# Changing a minibinder against a DUF3558 protein

The target is a DUF3558 domain-containing protein from Labedaea rhizosphaerae, possibly just one domain of it. The site lies mostly on strands, with neighboring loops and helices, and mixes nonpolar, polar and charged side chains.

Target sequence: MSACSFGANGSGFRVHDVPGCMLTAAEVTRQSGLSMSSAVDAGAHTALPDGERLCVYSGPGRERVSVQVMLTDHDGAFAEQRKQLSTASDVSSVEVGDEAARGVTIRDFGSRITIVARVGAGYLRVDVDAPYALGTSAPVRAEHLANACVEAMTA

The 64-residue starting binder, our initial working design: DIEELNALVGEHVWRLLDKVKSKKVAKEIEKLYKEFRKNAKNAAKWFKAYIKFLKKVQKVLKKD

Modelled complex:
Amino acid sequence: MSACSFGANGSGFRVHDVPGCMLTAAEVTRQSGLSMSSAVDAGAHTALPDGERLCVYSGPGRERVSVQVMLTDHDGAFAEQRKQLSTASDVSSVEVGDEAARGVTIRDFGSRITIVARVGAGYLRVDVDAPYALGTSAPVRAEHLANACVEAMTA
Amino acid sequence: DIEELNALVGEHVWRLLDKVKSKKVAKEIEKLYKEFRKNAKNAAKWFKAYIKFLKKVQKVLKKD
């Protein structure tokens, strides 16, 4: 029995290996509209599960972007994260990868727009956060960023 | 770099809070993180001032 079929799931996306930070801080700035000057590869600082990549972007303000990739979603992370998003506000389906949802989480220290997407056999999560309520263009900009990430992980 | 590590801590806190089920526990973690952010900001200011001081001393020593 071949395990190869697990990655296809009827998708036109083929995920390949990527560095911890697929995008530069400049590209994230362009896509998100938030000024980023630094990209930190979490894998360089802590052990991540095999096939997981996580990059956190920051700049002179307190806004941040994080990009998480799983090259193969062995543990159902997309399904779990999609389920967790059902408790967020402004939850909607968005056109990113094969299937994706976007939601907003409010905490005492800030707000976060989260996009979780199934991409081929893999998974993508993009978070955009600030110490304030993000403006009305931020959800669309987060989608643009997420689509740039899909292109980077499938090119 | 302290600012890069602070960004990583922030991401871990967001992810932790996504998994916490108790509203009371979540509120306590939020409070602790806000205190951490304040202390980390003060530490970063201190390090910046220290580096600036060292650069000025180096400049003065070149006159000697």

All structures and effects on binding come from a prediction model, not from measurement.

## N6Q

Problem: What does N6Q, in the binder's first helix, do?

Solution: By the model, this mutant is about as likely to bind, and it is not kept. Asn6 makes a backbone hydrogen bond to target Arg64, whereas Gln6 has no lasting contact. Binder Ala7 also leaves Arg64, so these contacts seem dispensable.

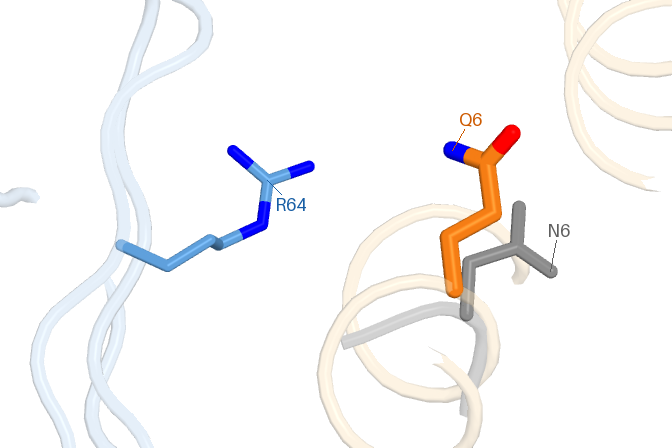
N6Q near target Arg64, with the old side chain gray, the new one orange and target residues blue. Here and below, any dashes link polar atoms that lie close in one sampled model; the description keeps to bonds found in a majority of the models.

## E3Q+R37Q+K41E

Problem: How does E3Q+R37Q+K41E compare?

Solution: It is much more likely to bind, by the model, and becomes the working design. Binder Arg37, in the second helix, sits near the like charges of target Arg62 and Arg64. Gln37 instead hydrogen-bonds to Arg62, and Glu41, in a binder loop, adds a salt bridge to it. Position 3 has no stable contact either way. Relieving repulsion plausibly helps, though no change is isolated.

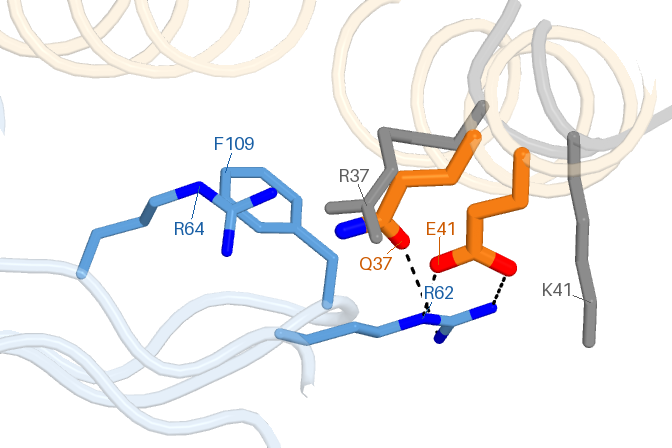
R37Q and K41E with target Arg62, Arg64 and Phe109.

## W14I+L17W+Q37D

Problem: What follows from W14I+L17W+Q37D?

Solution: The model finds binding far less likely and cannot place the binder reliably. In the working design, Trp14 lies against target Thr105, Arg107, Phe109 through Arg112, and Asp129. Binder Leu17 rests on Arg107 and Phe109, while Gln37 holds Arg62. Isoleucine probably cannot cover tryptophan's broad footprint, but any of the changes could be responsible.

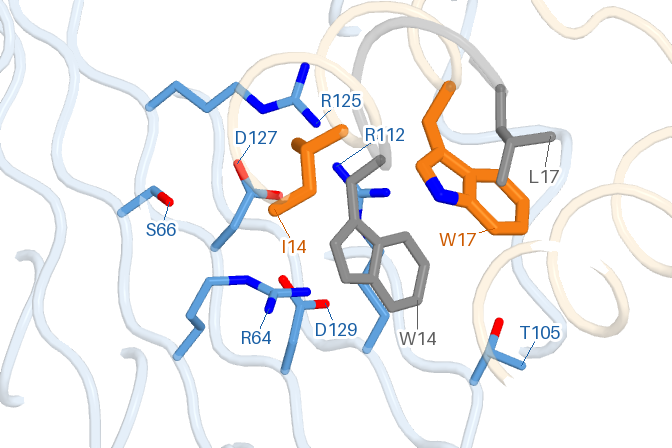
W14I and L17W with target residues including Thr105, Arg112 and Asp129.

## A26Q+E30D+K34H

Problem: How does the second helix take A26Q+E30D+K34H?

Solution: This mutant is much less likely to bind, by the model, with no dependable placement. Binder Ala26 only grazes target Arg107, but Glu30 forms a salt bridge with it and hydrogen-bonds to the backbone of target Asp108. Binder Lys34 leans on Asp108 and Phe109. A shorter aspartate may miss Glu30's partners, although the changes cannot be separated.

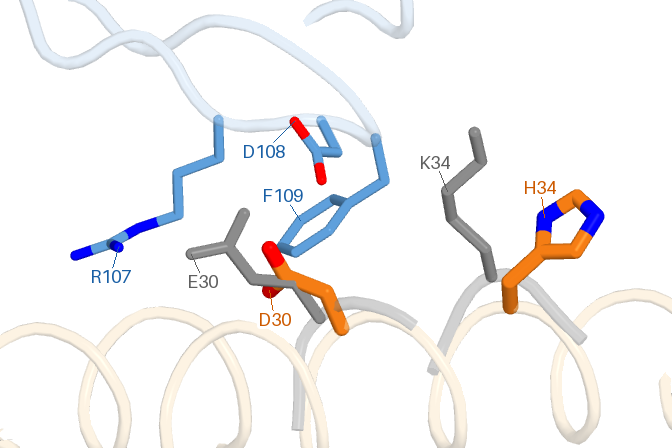
E30D and K34H with target Arg107, Asp108 and Phe109.

## Q3E+Q37L+N42D

Problem: What is the effect of Q3E+Q37L+N42D?

Solution: Binding becomes less likely, by the model. Binder positions 3 and 42 have no persistent contacts before or after. Leu37 still touches target Arg62 and bonds to it through the backbone, but lacks glutamine's polar tip. Binder Glu41 loses its salt bridge, Glu4 its bond to target Ser38, and Leu8 its contact with target Val56, so the cost may be spread out.

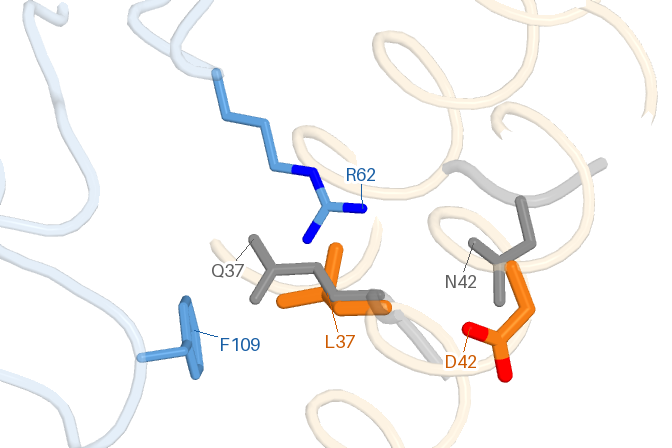
Q37L and N42D with target Arg62 and Phe109.

## L8T+Y33V

Problem: What happens with L8T+Y33V, which shrinks both side chains?

Solution: The model rates binding far less likely and settles on no trustworthy arrangement. Binder Leu8 covers target Val40, Ala42, His45 and Val56, and binder Tyr33 meets target Phe109. Threonine and valine offer less packing surface and suit helices poorly, so either could be at fault.

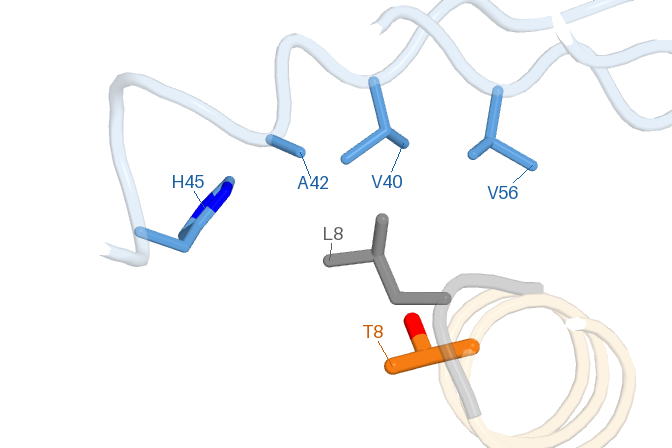
L8T with target Val40, Ala42, His45 and Val56.

## E4M

Problem: How does E4M, early in the first helix, fare?

Solution: It is less likely to bind, by the model. Glu4 touches target Val40 and hydrogen-bonds to target Ser38. Met4 keeps Val40 and reaches target His45, but loses the bond, and binder Gln37 loses its bond to target Arg62. The added packing apparently does not repay these polar losses.

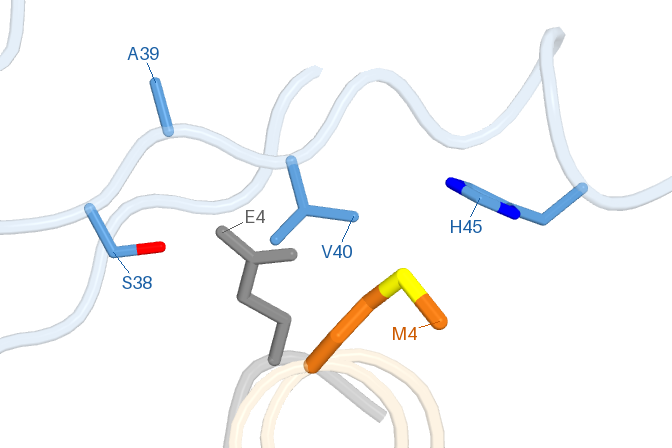
E4M with target Ser38, Val40 and His45.

## L17W

Problem: What does L17W do alone?

Solution: By the model, binding is far less likely, and the binder's position becomes uncertain. Leu17 nestles against target Arg107 and Phe109, with a backbone hydrogen bond to Arg107. Tryptophan is probably too bulky here. This change could suffice to explain W14I+L17W+Q37D, leaving the cost of W14I unknown.

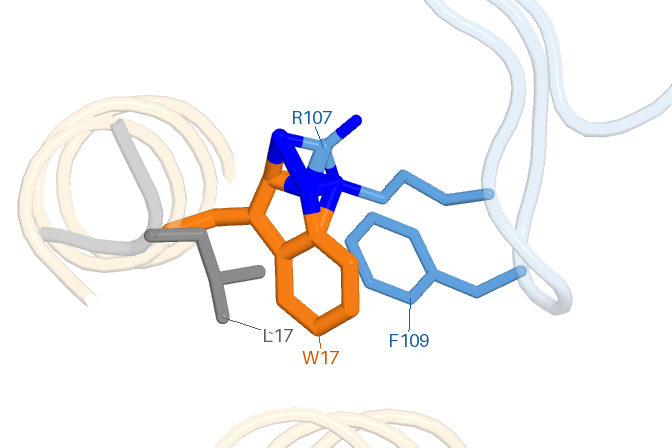
L17W with target Arg107 and Phe109.

## D18E+I51K

Problem: How does D18E+I51K, in the first and third helices, compare?

Solution: This mutant is more likely to bind, by the model, and both changes carry forward. Binder Asp18 touches target Gln84 and pairs with target Arg107 and Arg125, while Glu18 retains only the Arg125 salt bridge. Position 51 stays off the interface. The contacts do not explain the gain, though glutamate and lysine both suit exposed helix positions.

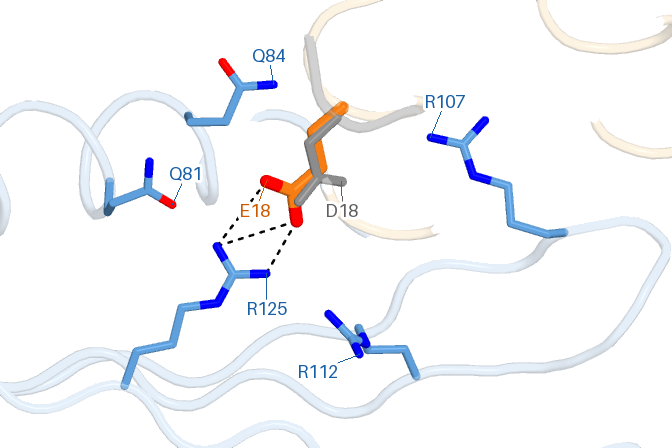
D18E with target Gln84, Arg107 and Arg125.

## K34M

Problem: What comes of K34M in the second helix?

Solution: The model makes binding much more likely, and this becomes the working design. Like lysine, Met34 lies against target Asp108 and Phe109, and its uncharged side chain may suit the aromatic ring better. Farther away, binder Gln3 trades a bond to the backbone of target Gly59 for bonds to target Ser37 and Ser58, while binder Leu8 leaves Val56. A subtle reseating may therefore contribute.

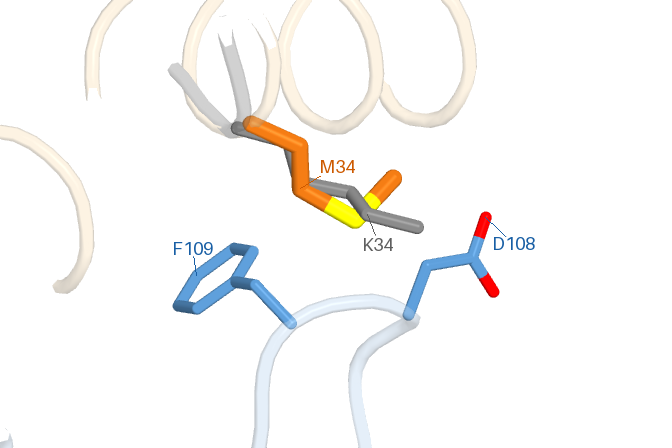
K34M with target Asp108 and Phe109.

## A7L+E18S

Problem: What does A7L+E18S do to the working design?

Solution: It is far less likely to bind, by the model. Binder Ala7 sits on target Val56, whereas Leu7 meets target Ser58 and Arg64. Ser18 cannot form the salt bridge to target Arg125, and binder Gln3 loses its serine bonds. Crowding, lost charge pairing or both could be responsible.

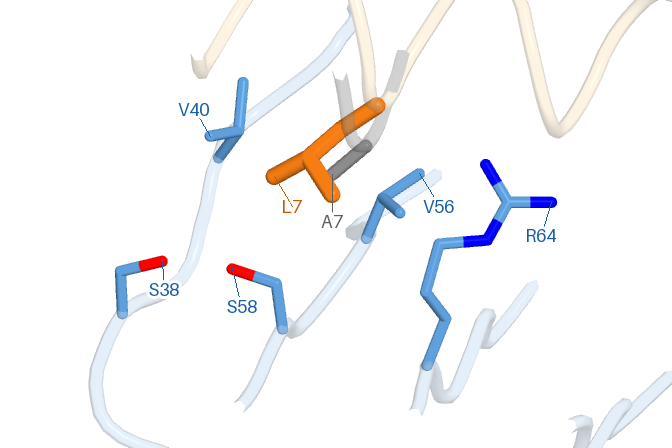
A7L with target Val56, Ser58 and Arg64.

## Q3Y+A26R

Problem: How does Q3Y+A26R fare?

Solution: By the model, its chance of binding falls sharply. Tyr3 keeps none of Gln3's contacts with target Ser37, Ser58 and Gly59. Where Ala26 only brushes target Arg107, Arg26 presses a like charge against it. Binder Leu17 also loses its bond to Arg107, and binder Val13 leaves target Phe109. Both changes plausibly hurt.

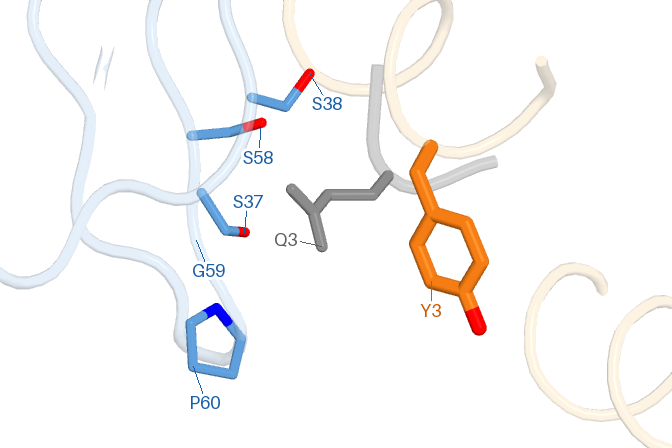
Q3Y with target Ser37, Ser58 and Gly59.

## L8F

Problem: What does an aromatic ring, introduced by L8F, do?

Solution: The model finds binding about equally likely, so Leu8 stays. Phe8 keeps target Val40 and Ala42 and exchanges His45 for Val56, which binder Glu11 stops touching. Binder Tyr33 gains a bond to target Arg64. This patch seems to accept either large nonpolar side chain.

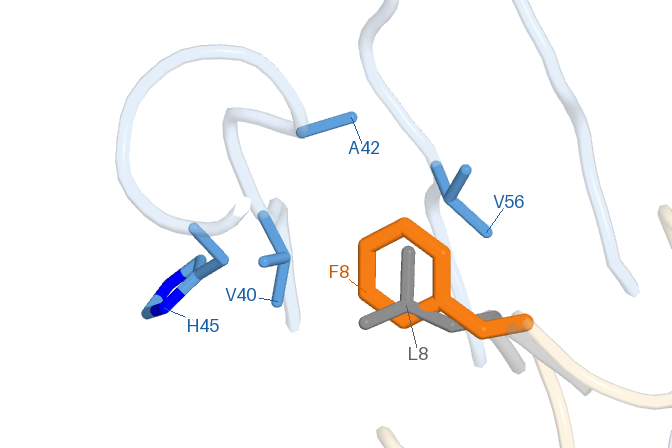
L8F with target Val40, Ala42, His45 and Val56.

## Q3N+E18L+Y33F

Problem: What results from Q3N+E18L+Y33F?

Solution: This mutant is much less likely to bind, by the model. The shorter Asn3 gives up Gln3's hydrogen bonds, and Leu18 loses the salt bridge to target Arg125. Binder Arg15 leaves target Gln68 and Arg125 to pair with target Glu52. Phe33 still meets target Phe109, making the polar losses the likelier cause.

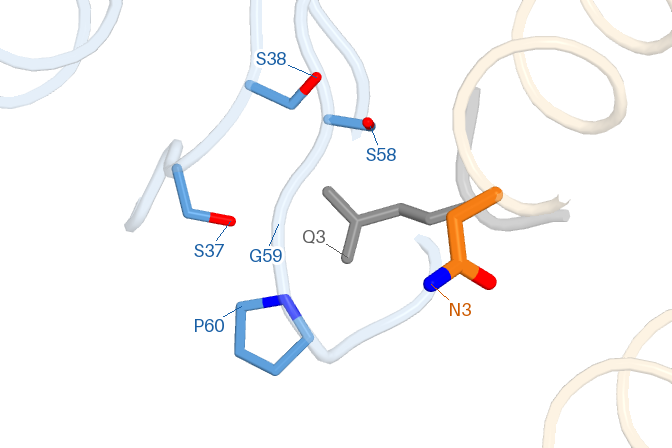
Q3N with target Ser37, Ser58 and Gly59.

## E11D+L17T

Problem: How does the first helix take E11D+L17T?

Solution: Binding is far less likely, by the model. Asp11 preserves Glu11's contact with target Val56, hydrogen bond to Ser66 and salt bridge to Arg112. Thr17 bonds to target Arg107 but loses leucine's packing there and on Phe109, and binder Gln3's serine bonds vanish. Lost packing is a reasonable suspect, though both new residues also favor helices less.

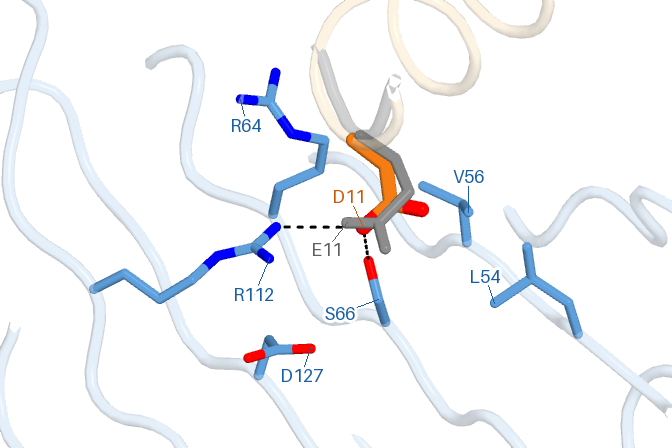
E11D with target Val56, Ser66 and Arg112.

## R15E+E18D+K27R

Problem: What is the effect of R15E+E18D+K27R?

Solution: The model judges it much less likely to bind. Glu15 loses Arg15's bond to target Gln68 and its packing on target Arg125, while Arg27 drops Lys27's salt bridge to target Asp108. Binder Gln3's serine bonds go too. Asp18 pairs with target Arg107 and Arg125, as in earlier working designs, so the other changes seem likelier causes.

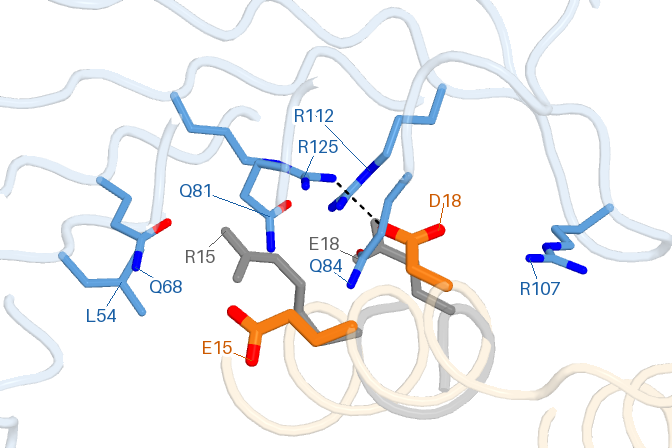
E18D and R15E with target Gln68, Arg107 and Arg125.

## What this target wants

The best design carries E3Q+D18E+K34M+R37Q+K41E+I51K. By the model, it is far more likely to bind than the start, and its interface is confidently predicted.

Final sequence: DIQELNALVGEHVWRLLEKVKSKKVAKEIEKLYMEFQKNAENAAKWFKAYKKFLKKVQKVLKKD

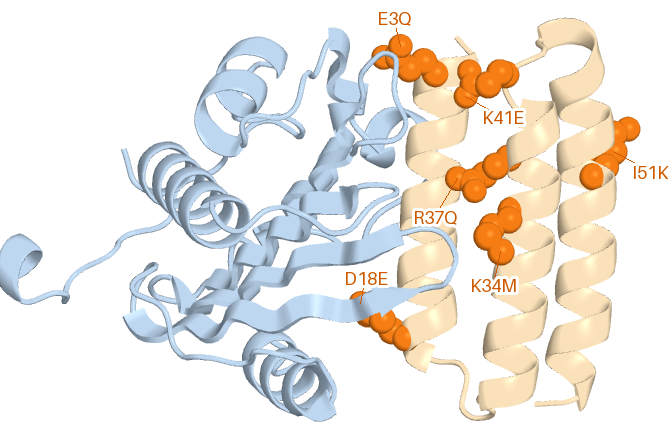
The final complex, with the target pale blue, the binder pale orange and side chains differing from the start as orange spheres.

The predictions favor nonpolar cover around target Phe109, supplied by binder Val13, Trp14, Leu17, Tyr33 and Met34, with methionine preferred to lysine at 34. Binder position 8 suits leucine or phenylalanine against target Val40 and Ala42, beside a small Ala7.

They also favor polar partners around that packing: binder Gln3 and Glu4 for the target's serines, Arg15 for Gln68, Lys27 for Asp108, and neutral Gln37 for Arg62. Binder Glu11, Glu18 and Glu30 pair with target Arg112, Arg125 and Arg107, respectively. Most of these preferences rest on contacts and combined changes, and Glu41's salt bridge does not persist in the final complex.

The clearest things to avoid, by the model, are tryptophan at binder position 17 and methionine at 4. Combined mutants also caution against removing the acid at 18, replacing Gln3, or placing arginine at 26 or 37 beside the target's own arginines.